The binder covers a mixed surface on its target, a bacterial Xcc1710-like domain-containing protein: a loop with exposed hydrophobic side chains, a neighbouring strand, and flanking helices dotted with arginines. The binder itself is a helical minibinder of 89 residues.

Target sequence: MKLHADRAEGVNVIHACEPGSVSVNGVAYTHSILIPPTGPVQPWEPAALADLTEAHFAPLVAARPEVVVFGSGTTLRFPPPAVLRELMGARIGVESMDTAAACRTFNILVGEGRQVWAALLIGR

Starting binder sequence: MERFFREVKEYLKEVGPTIPSTHVTYFRDIANELRSLSREEIRAKLLEMAKAYEDYVKLAEEEGEKELLKFEKARFEIAKRMIELFRRN

In silico complex, binder last:
């Protein structure tokens, strides 16, 4: 007996993105998060772009995604190049956008089966 | 400003097959979001983007990775083209 191909098994889907809140698989997060294509959503320490350090991206370097979709909060801002150095050394590209755009982009790419991670600043 | 957005859409369609699909998705969304901004705000945002992408190209050059550099340059070229199209309108 064959089971259905289960596209939805463990694949994260962002259901809502509001100022200060992102809902993943029906769970609302009001703090910054990292979202893998599958598996648990992870807390992410920085609350704002000015808080970013190179160390904040270490989990993404270790995960080795195809690309990181970075959500900068309510307005589009760009991380300083210095904090991206380890990602670039690992050949991991970053697409910077506001957090709402990052949510939409993550859903599109994960729906295509891409190995994308979202790194979302949430709160401001 | 409608001519600017039409020409950006046409450009992204032209270059889309030759660049990472994540860039195409990203720039389509950015162009759509720019529609809600004033002309002066669009200009400022385009210049901010181009500056950031130029700095990312420089970092990619320092790291010496051919594929990363192609990824960063493609994005920088799109931003420069958008500025060119913006200035014509």
């Amino acid at each position: 007996m064959k089971l259905h191909a289960d596209r939805a098994e463990g694949v994260n889907v962002i259901h809502a993105c509001e100022p200060g809140s992102v809902s993943v698989n029906g769970v609302a997060y009001t703090h910054s998060i990292l979202i893998p294509p599958t598996g648990p959503v992870q807390p992410w320490e920085p609350a704002a772009l000015a808080d970013l350090t190179e160390a904040h991206f270490a989990p993404l370097v270790a995960a080795r995604p195809e690309v990181v979709v970075f959500g900068s909060g309510t307005t589009l801002r760009f991380p300083p190049p210095a904090v991206l150095r380890e990602l670039m050394g690992a050949r991991i590209g970053v697409e910077s956008m506001d957090t709402a755009a990052a949510c939409r982009t993550f859903n599109i790419l994960v729906g295509e089966g891409r190995q994308v991670w979202a790194a979302l600043l949430i709160g401001r | 400003m409608e001519r600017f957005f039409r020409e950006v859409k046409e450009y992204l369609k032209e270059v889309g097959p030759t660049i990472p699909s994540t860039h195409v998705t990203y720039f389509r969304d950015i162009a759509n979001e720019l529609r809600s901004l004033s002309r002066e705000e669009i200009r400022a945002k385009l210049l901010e983007m181009a500056k950031a992408y130029e700095d990312y190209v420089k970092l990619a050059e320092e790291e010496g990775e051919k594929e990363l550099l192609k990824f960063e340059k493609a994005r920088f070229e799109i931003a420069k083209r958008m500025i060119e199209l913006f200035r014509r309108n």

All structures and binding effects here are model predictions, and experiments might show something different. Each step compares a mutation with the baseline, the best design so far.

## Step 1: Position 26

Q: What happens when the binder's tyrosine 26, in helix 2, is mutated to alanine?

A: The modelled interface improves greatly, and Ala26 enters the baseline. Tyrosine lies along the target's Glu95, Ser96 and Met97, hydrogen bonding to the Ser96 backbone, while alanine touches only Glu95. Nearby, binder Asp29 gains a hydrogen bond to target Thr105, and binder Glu33 meets target Asp98. Removing the ring may let the helix settle more comfortably against the strand.

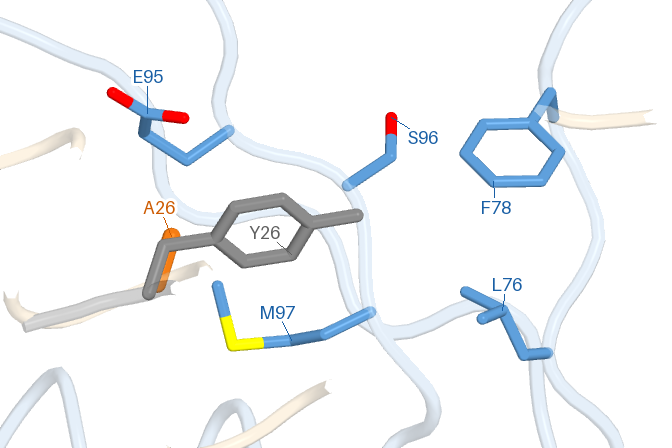
Tyrosine 26 (gray) to alanine (orange), with target Glu95, Ser96 and Met97 among the residues in blue. Dashes in these pictures mark polar contacts in a single prediction; a bond that most other predictions lack is treated as absent in the text.

## Step 2: Position 22

Q: Does changing threonine 22 to serine, earlier in helix 2, matter?

A: The mutation is predicted to be tolerated, with no gain, so Thr22 stays. Both side chains hydrogen bond to target Glu95 and touch Leu109. Serine lacks threonine's methyl group and loses contact with target Val67, apparently at little cost.

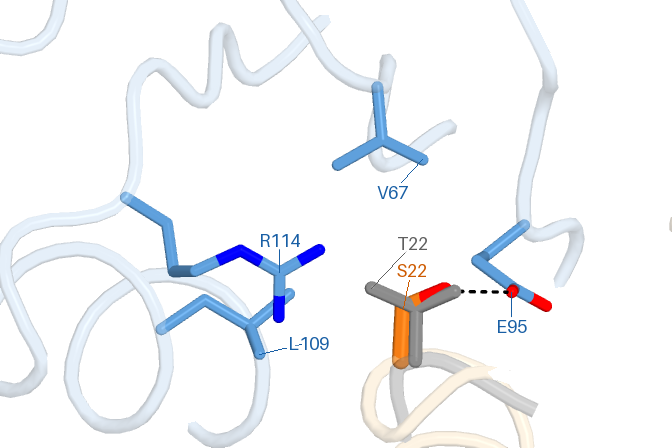
Threonine 22 to serine, beside target Val67, Glu95 and Leu109.

## Step 3: Position 30

Q: How does the binder fare with isoleucine 30 to tyrosine, also in helix 2?

A: The modelled interface holds level, and the baseline keeps isoleucine. Ile30 only grazes the target's Leu76, Ser96 and Met97, whereas tyrosine rests against Leu76. Binder Glu33 gains a hydrogen bond to the target, but binder Ser21 and His23 give up hydrogen bonds, so gains and losses may cancel.

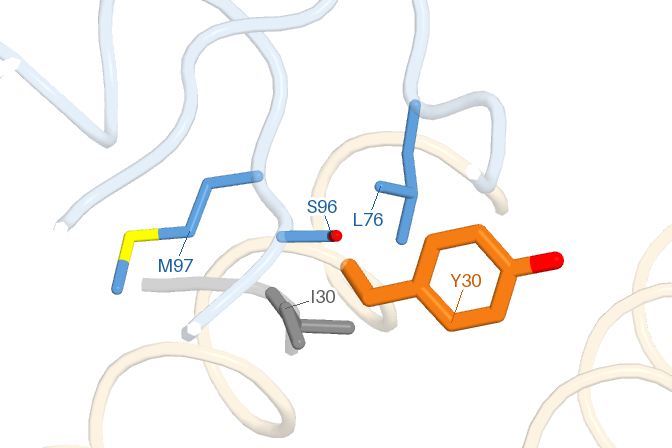
Isoleucine 30 to tyrosine, with target Leu76, Ser96 and Met97.

## Step 4: Position 52

Q: What does alanine 52 to serine do in helix 3?

A: Its predicted effect is neutral, and Ala52 remains. Either small side chain sits against Phe78 in the target's loop, and the added hydroxyl finds no hydrogen bond partner on the target.

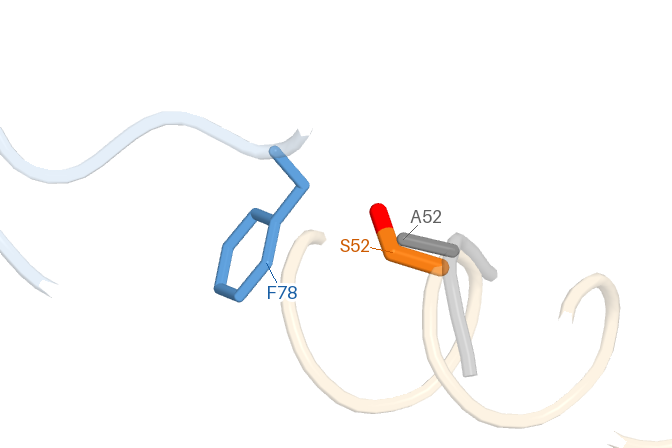
Alanine 52 to serine, next to target Phe78.

## Step 5: Position 56

Q: A turn further along helix 3, what follows from tyrosine 56 to lysine?

A: This is predicted to be severely damaging, so Tyr56 stays. Tyrosine hydrogen bonds to the backbone of target Pro79 and nestles against Pro81, Leu84 and Met88. The lysine variant cannot be placed reliably, leaving its contacts unknown. A flexible, charged chain is probably a poor substitute for a ring in this hydrophobic patch.

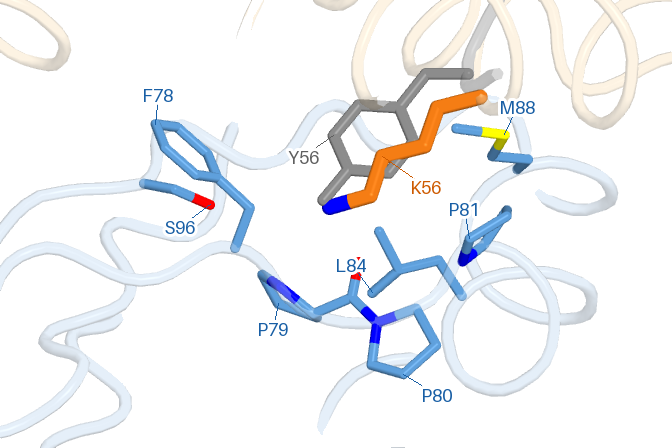
Tyrosine 56 to lysine, laid onto the baseline's pose near target Pro79, Pro81, Leu84 and Met88.

## Step 6: Position 68

Q: Over in helix 4, what is the effect of leucine 68 to methionine?

A: The mutation is predicted to be advantageous and is carried forward. Leucine touches target Met88, while methionine also reaches Arg91 and Ile92, suggesting that a longer, unbranched chain follows this surface better. Neighbours shift too: binder Ala60 gains contact with target Met88 as binder Tyr56 loses it.

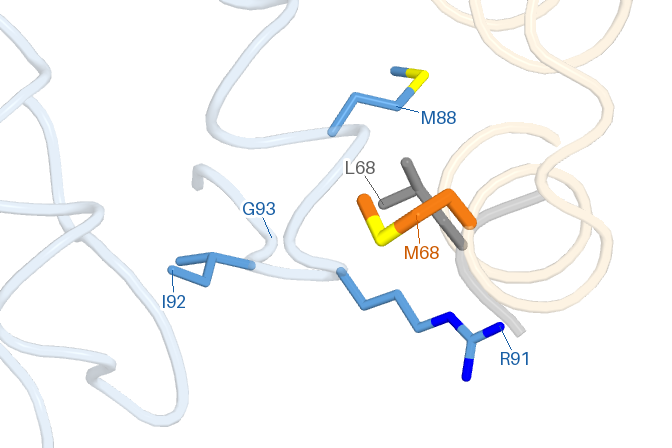
Leucine 68 to methionine, with target Met88, Arg91 and Ile92.

## Step 7: Position 22

Q: With Met68 in the binder, how does threonine 22 to serine compare?

A: Again the modelled interface is essentially unchanged, and threonine is retained. Serine keeps the hydrogen bond to target Glu95, this time holding on to Val67 and losing Leu109. In both comparisons, the shared hydroxyl seems more important than the methyl group.

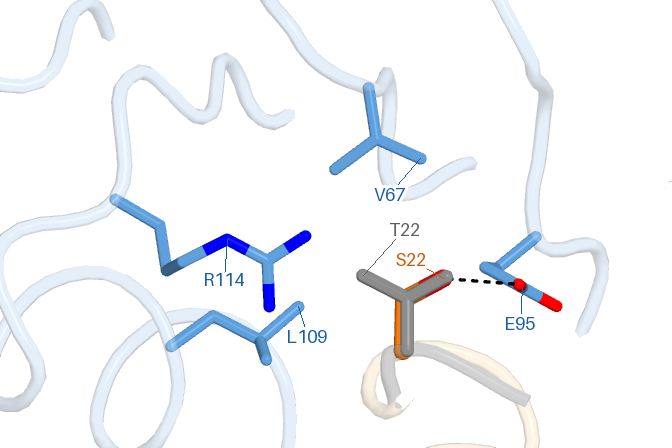
Threonine 22 to serine, shown with target Val67, Glu95 and Leu109.

## Step 8: Position 49

Q: What comes of mutating methionine 49 to tryptophan in helix 3?

A: The modelled interface deteriorates, so Met49 is kept. Tryptophan preserves methionine's contact with target Phe78 and adds Leu76. However, binder Lys45 and Asp29 lose their hydrogen bonds to the target backbone at Leu76 and Thr105, respectively. The rigid ring may make room for itself at their expense.

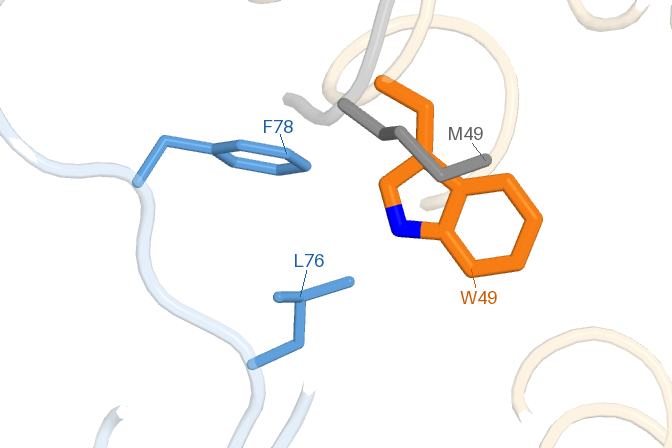
Methionine 49 to tryptophan, beside target Leu76 and Phe78.

## Step 9: Position 52

Q: And alanine 52 to tryptophan, on the same helix?

A: The prediction is strongly damaging, and alanine stays. Where alanine meets only target Phe78, tryptophan also reaches Pro79, Pro81 and Leu84 and hydrogen bonds to the Pro79 backbone. Yet in helix 2, binder Thr25, Asp29 and Ile30 all lose interactions. So much bulk plausibly acts as a wedge, unsettling the rest of the interface.

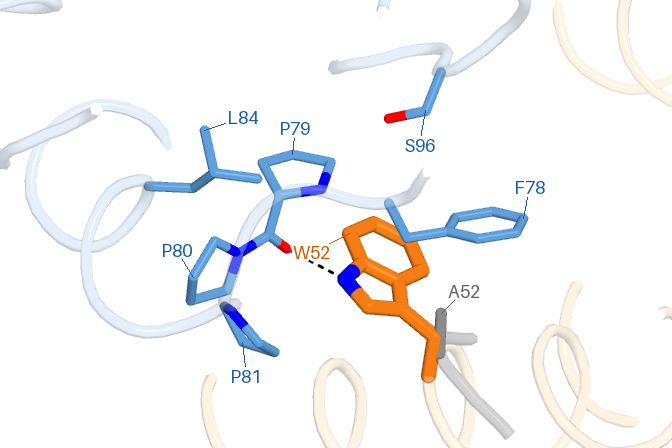
Alanine 52 to tryptophan, with target Phe78, Pro79, Pro81 and Leu84.

## Step 10: Position 33

Q: Back in helix 2, how does glutamate 33 to tyrosine turn out?

A: The modelled interface improves, and Tyr33 joins the baseline. Glutamate forms a salt bridge with target Arg104 but sits against the similarly negative Asp98. Tyrosine lies against target Thr75, Leu76 and Asp98 and hydrogen bonds to the Leu76 backbone. Less repulsion and a closer fit to the loop likely outweigh the losses, which include binder Asp29's own salt bridge to target Arg104.

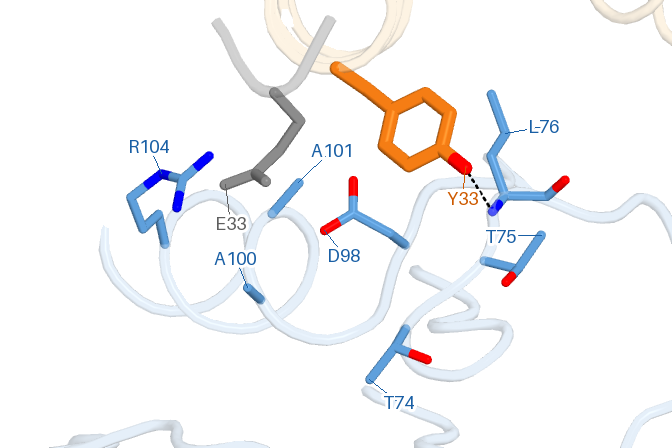
Glutamate 33 to tyrosine, among target Thr75, Leu76, Asp98 and Arg104.

## Step 11: Position 75

Q: Does arginine 75 to histidine, in helix 4, make a difference?

A: Histidine is predicted to be tolerated without benefit, leaving Arg75 in place. Arginine makes a salt bridge with target Glu95 and a hydrogen bond to the Val94 backbone. Histidine instead hydrogen bonds to Glu95, which appears to be an adequate replacement.

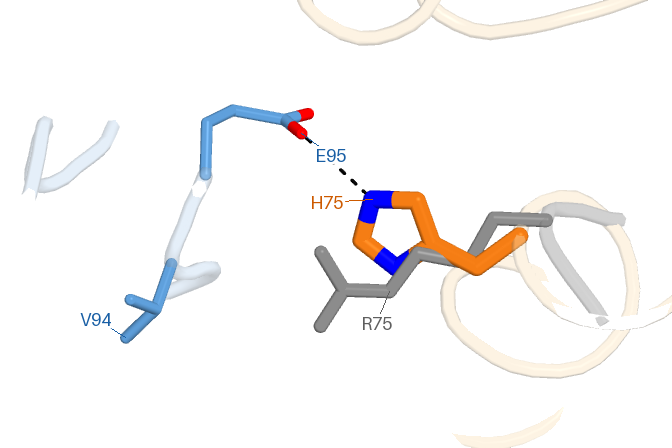
Arginine 75 to histidine, facing target Val94 and Glu95.

## Step 12: Position 75

Q: What about arginine 75 to tyrosine?

A: This mutation is predicted to be damaging and is set aside. Arginine's bonds to target Val94 and Glu95 disappear, and tyrosine merely brushes Phe78, Glu95 and Ser96. Taken with the histidine result, this suggests that the position needs a polar link to the strand, though not necessarily a salt bridge.

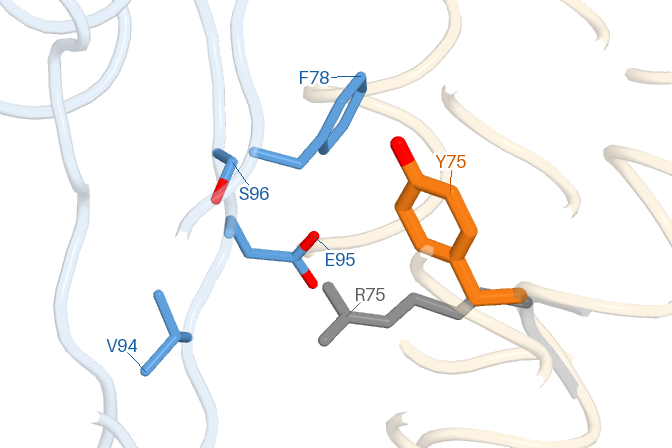
Arginine 75 to tyrosine, with target Phe78, Val94, Glu95 and Ser96.

## Step 13: Position 29

Q: What does lengthening aspartate 29 to glutamate do in helix 2?

A: The modelled interface comes out about even, so Asp29 stays. Aspartate touches target Met97 and Ala101 and hydrogen bonds to Thr105. Glutamate keeps the Ala101 contact and exchanges the others for a salt bridge with target Arg104, seemingly a fair trade.

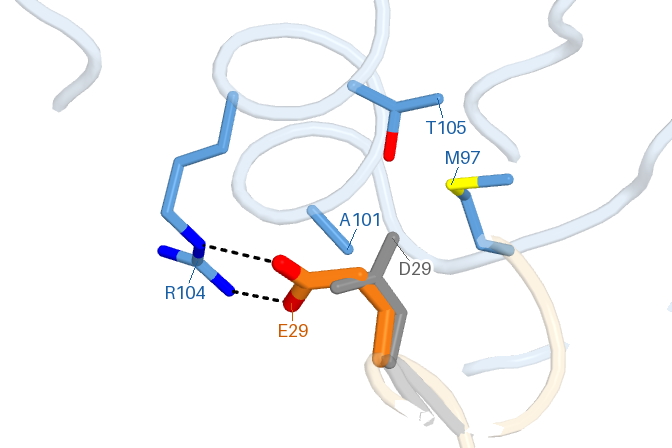
Aspartate 29 to glutamate, near target Met97, Ala101, Arg104 and Thr105.

## Step 14: Position 63

Q: Late in helix 3, how does glutamate 63 to leucine fare?

A: It is predicted to be neutral, and the baseline is unchanged. Both residues lean on target Arg85 and Met88, but leucine cannot form glutamate's salt bridge to Arg85. That bridge may be dispensable because binder Glu62 also pairs with the same arginine.

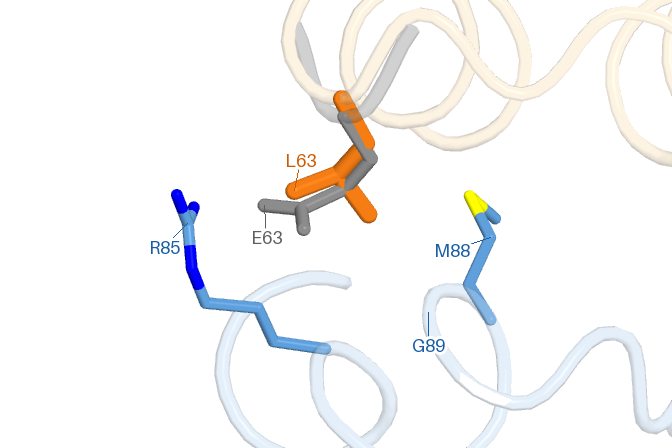
Glutamate 63 to leucine, beside target Arg85, Met88 and Gly89.

## Step 15: Position 59

Q: What of the opposite swap a turn earlier, leucine 59 to glutamate?

A: The new charge is predicted to be tolerated but brings no advantage, so Leu59 remains. Leucine contacts target Pro81, Leu84, Arg85 and Met88. Glutamate keeps all but Leu84 and adds a salt bridge to Arg85, which may offset the lost hydrophobic contact.

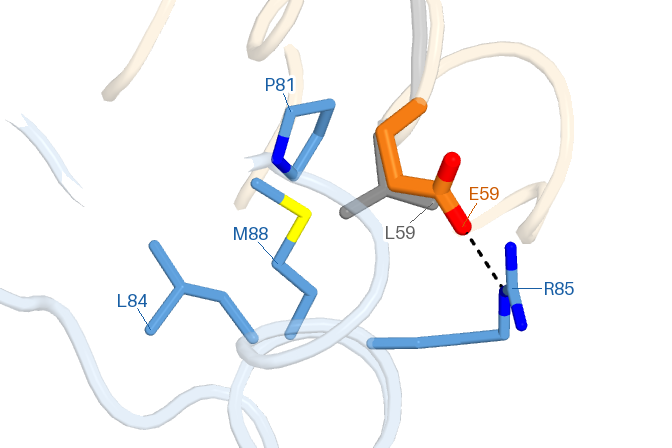
Leucine 59 to glutamate, with target Pro81, Leu84, Arg85 and Met88.

## Step 16: Position 52

Q: How does helix 3 respond to alanine 52 to isoleucine?

A: The modelled interface neither improves nor deteriorates, and Ala52 is retained. Isoleucine adds target Pro81 to the existing Phe78 contact, while binder Tyr56 loses some packing against target Pro79. There seems to be room for moderate growth here, well short of tryptophan.

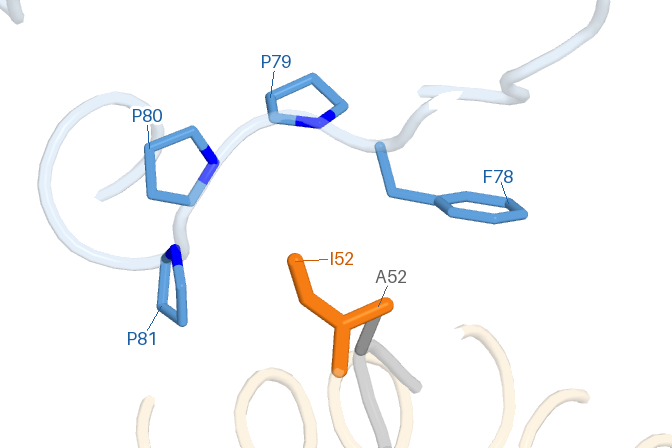
Alanine 52 to isoleucine, near target Phe78, Pro79 and Pro81.

## Step 17: Position 30

Q: What results from isoleucine 30 to phenylalanine in helix 2?

A: Phenylalanine is predicted to be tolerated, but no better, so Ile30 stays. Both side chains rest against target Leu76. The ring finds no new partner, and binder Lys45 and Tyr56 lose some contact with the target's loop.

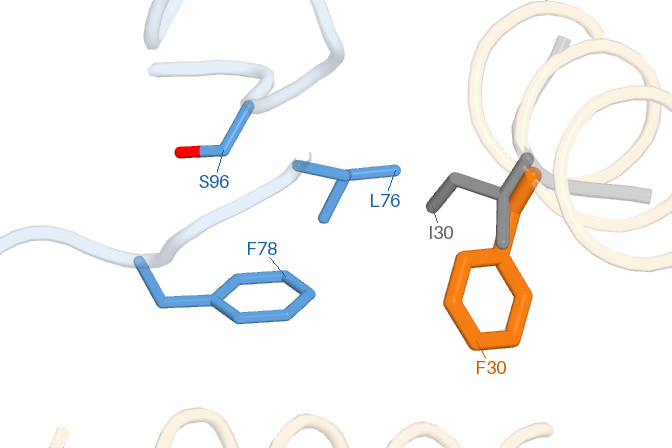
Isoleucine 30 to phenylalanine, with target Leu76, Phe78 and Ser96.

## The resulting design

The best design in the series combines tyrosine 26 to alanine, leucine 68 to methionine and glutamate 33 to tyrosine. Its interface is confidently modelled and is predicted to be a large improvement on the start.

Final binder sequence: MERFFREVKEYLKEVGPTIPSTHVTAFRDIANYLRSLSREEIRAKLLEMAKAYEDYVKLAEEEGEKEMLKFEKARFEIAKRMIELFRRN

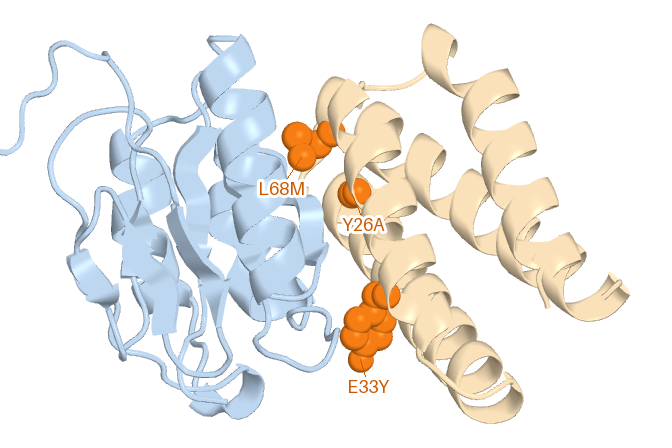
The final complex, with the target in pale blue, the binder in pale orange, and binder Ala26, Tyr33 and Met68 as orange spheres.

## What this target wants from a binder

Along the target's hydrophobic loop and the helix that follows it, the predictions favor binder Tyr56, which combines ring packing with a backbone hydrogen bond. Against target Phe78, they favor a flexible methionine at binder position 49 and a small or medium side chain at 52. Methionine at binder position 68 extends the coverage to target Arg91 and Ile92.

Along the target's strand, they favor a small residue at binder position 26, with polar partners for target Glu95: a hydroxyl at 22, and arginine or histidine at 75. Beside target Asp98, binder position 33 does better with tyrosine than with a negative charge. Binder positions 29, 30, 59 and 63 accept the alternatives tried without gaining from them.

The choices to avoid in the binder, by these predictions, are lysine at 56, tyrosine at 26 or 75, and tryptophan at 49 or 52, where extra local contact comes with losses elsewhere in the interface.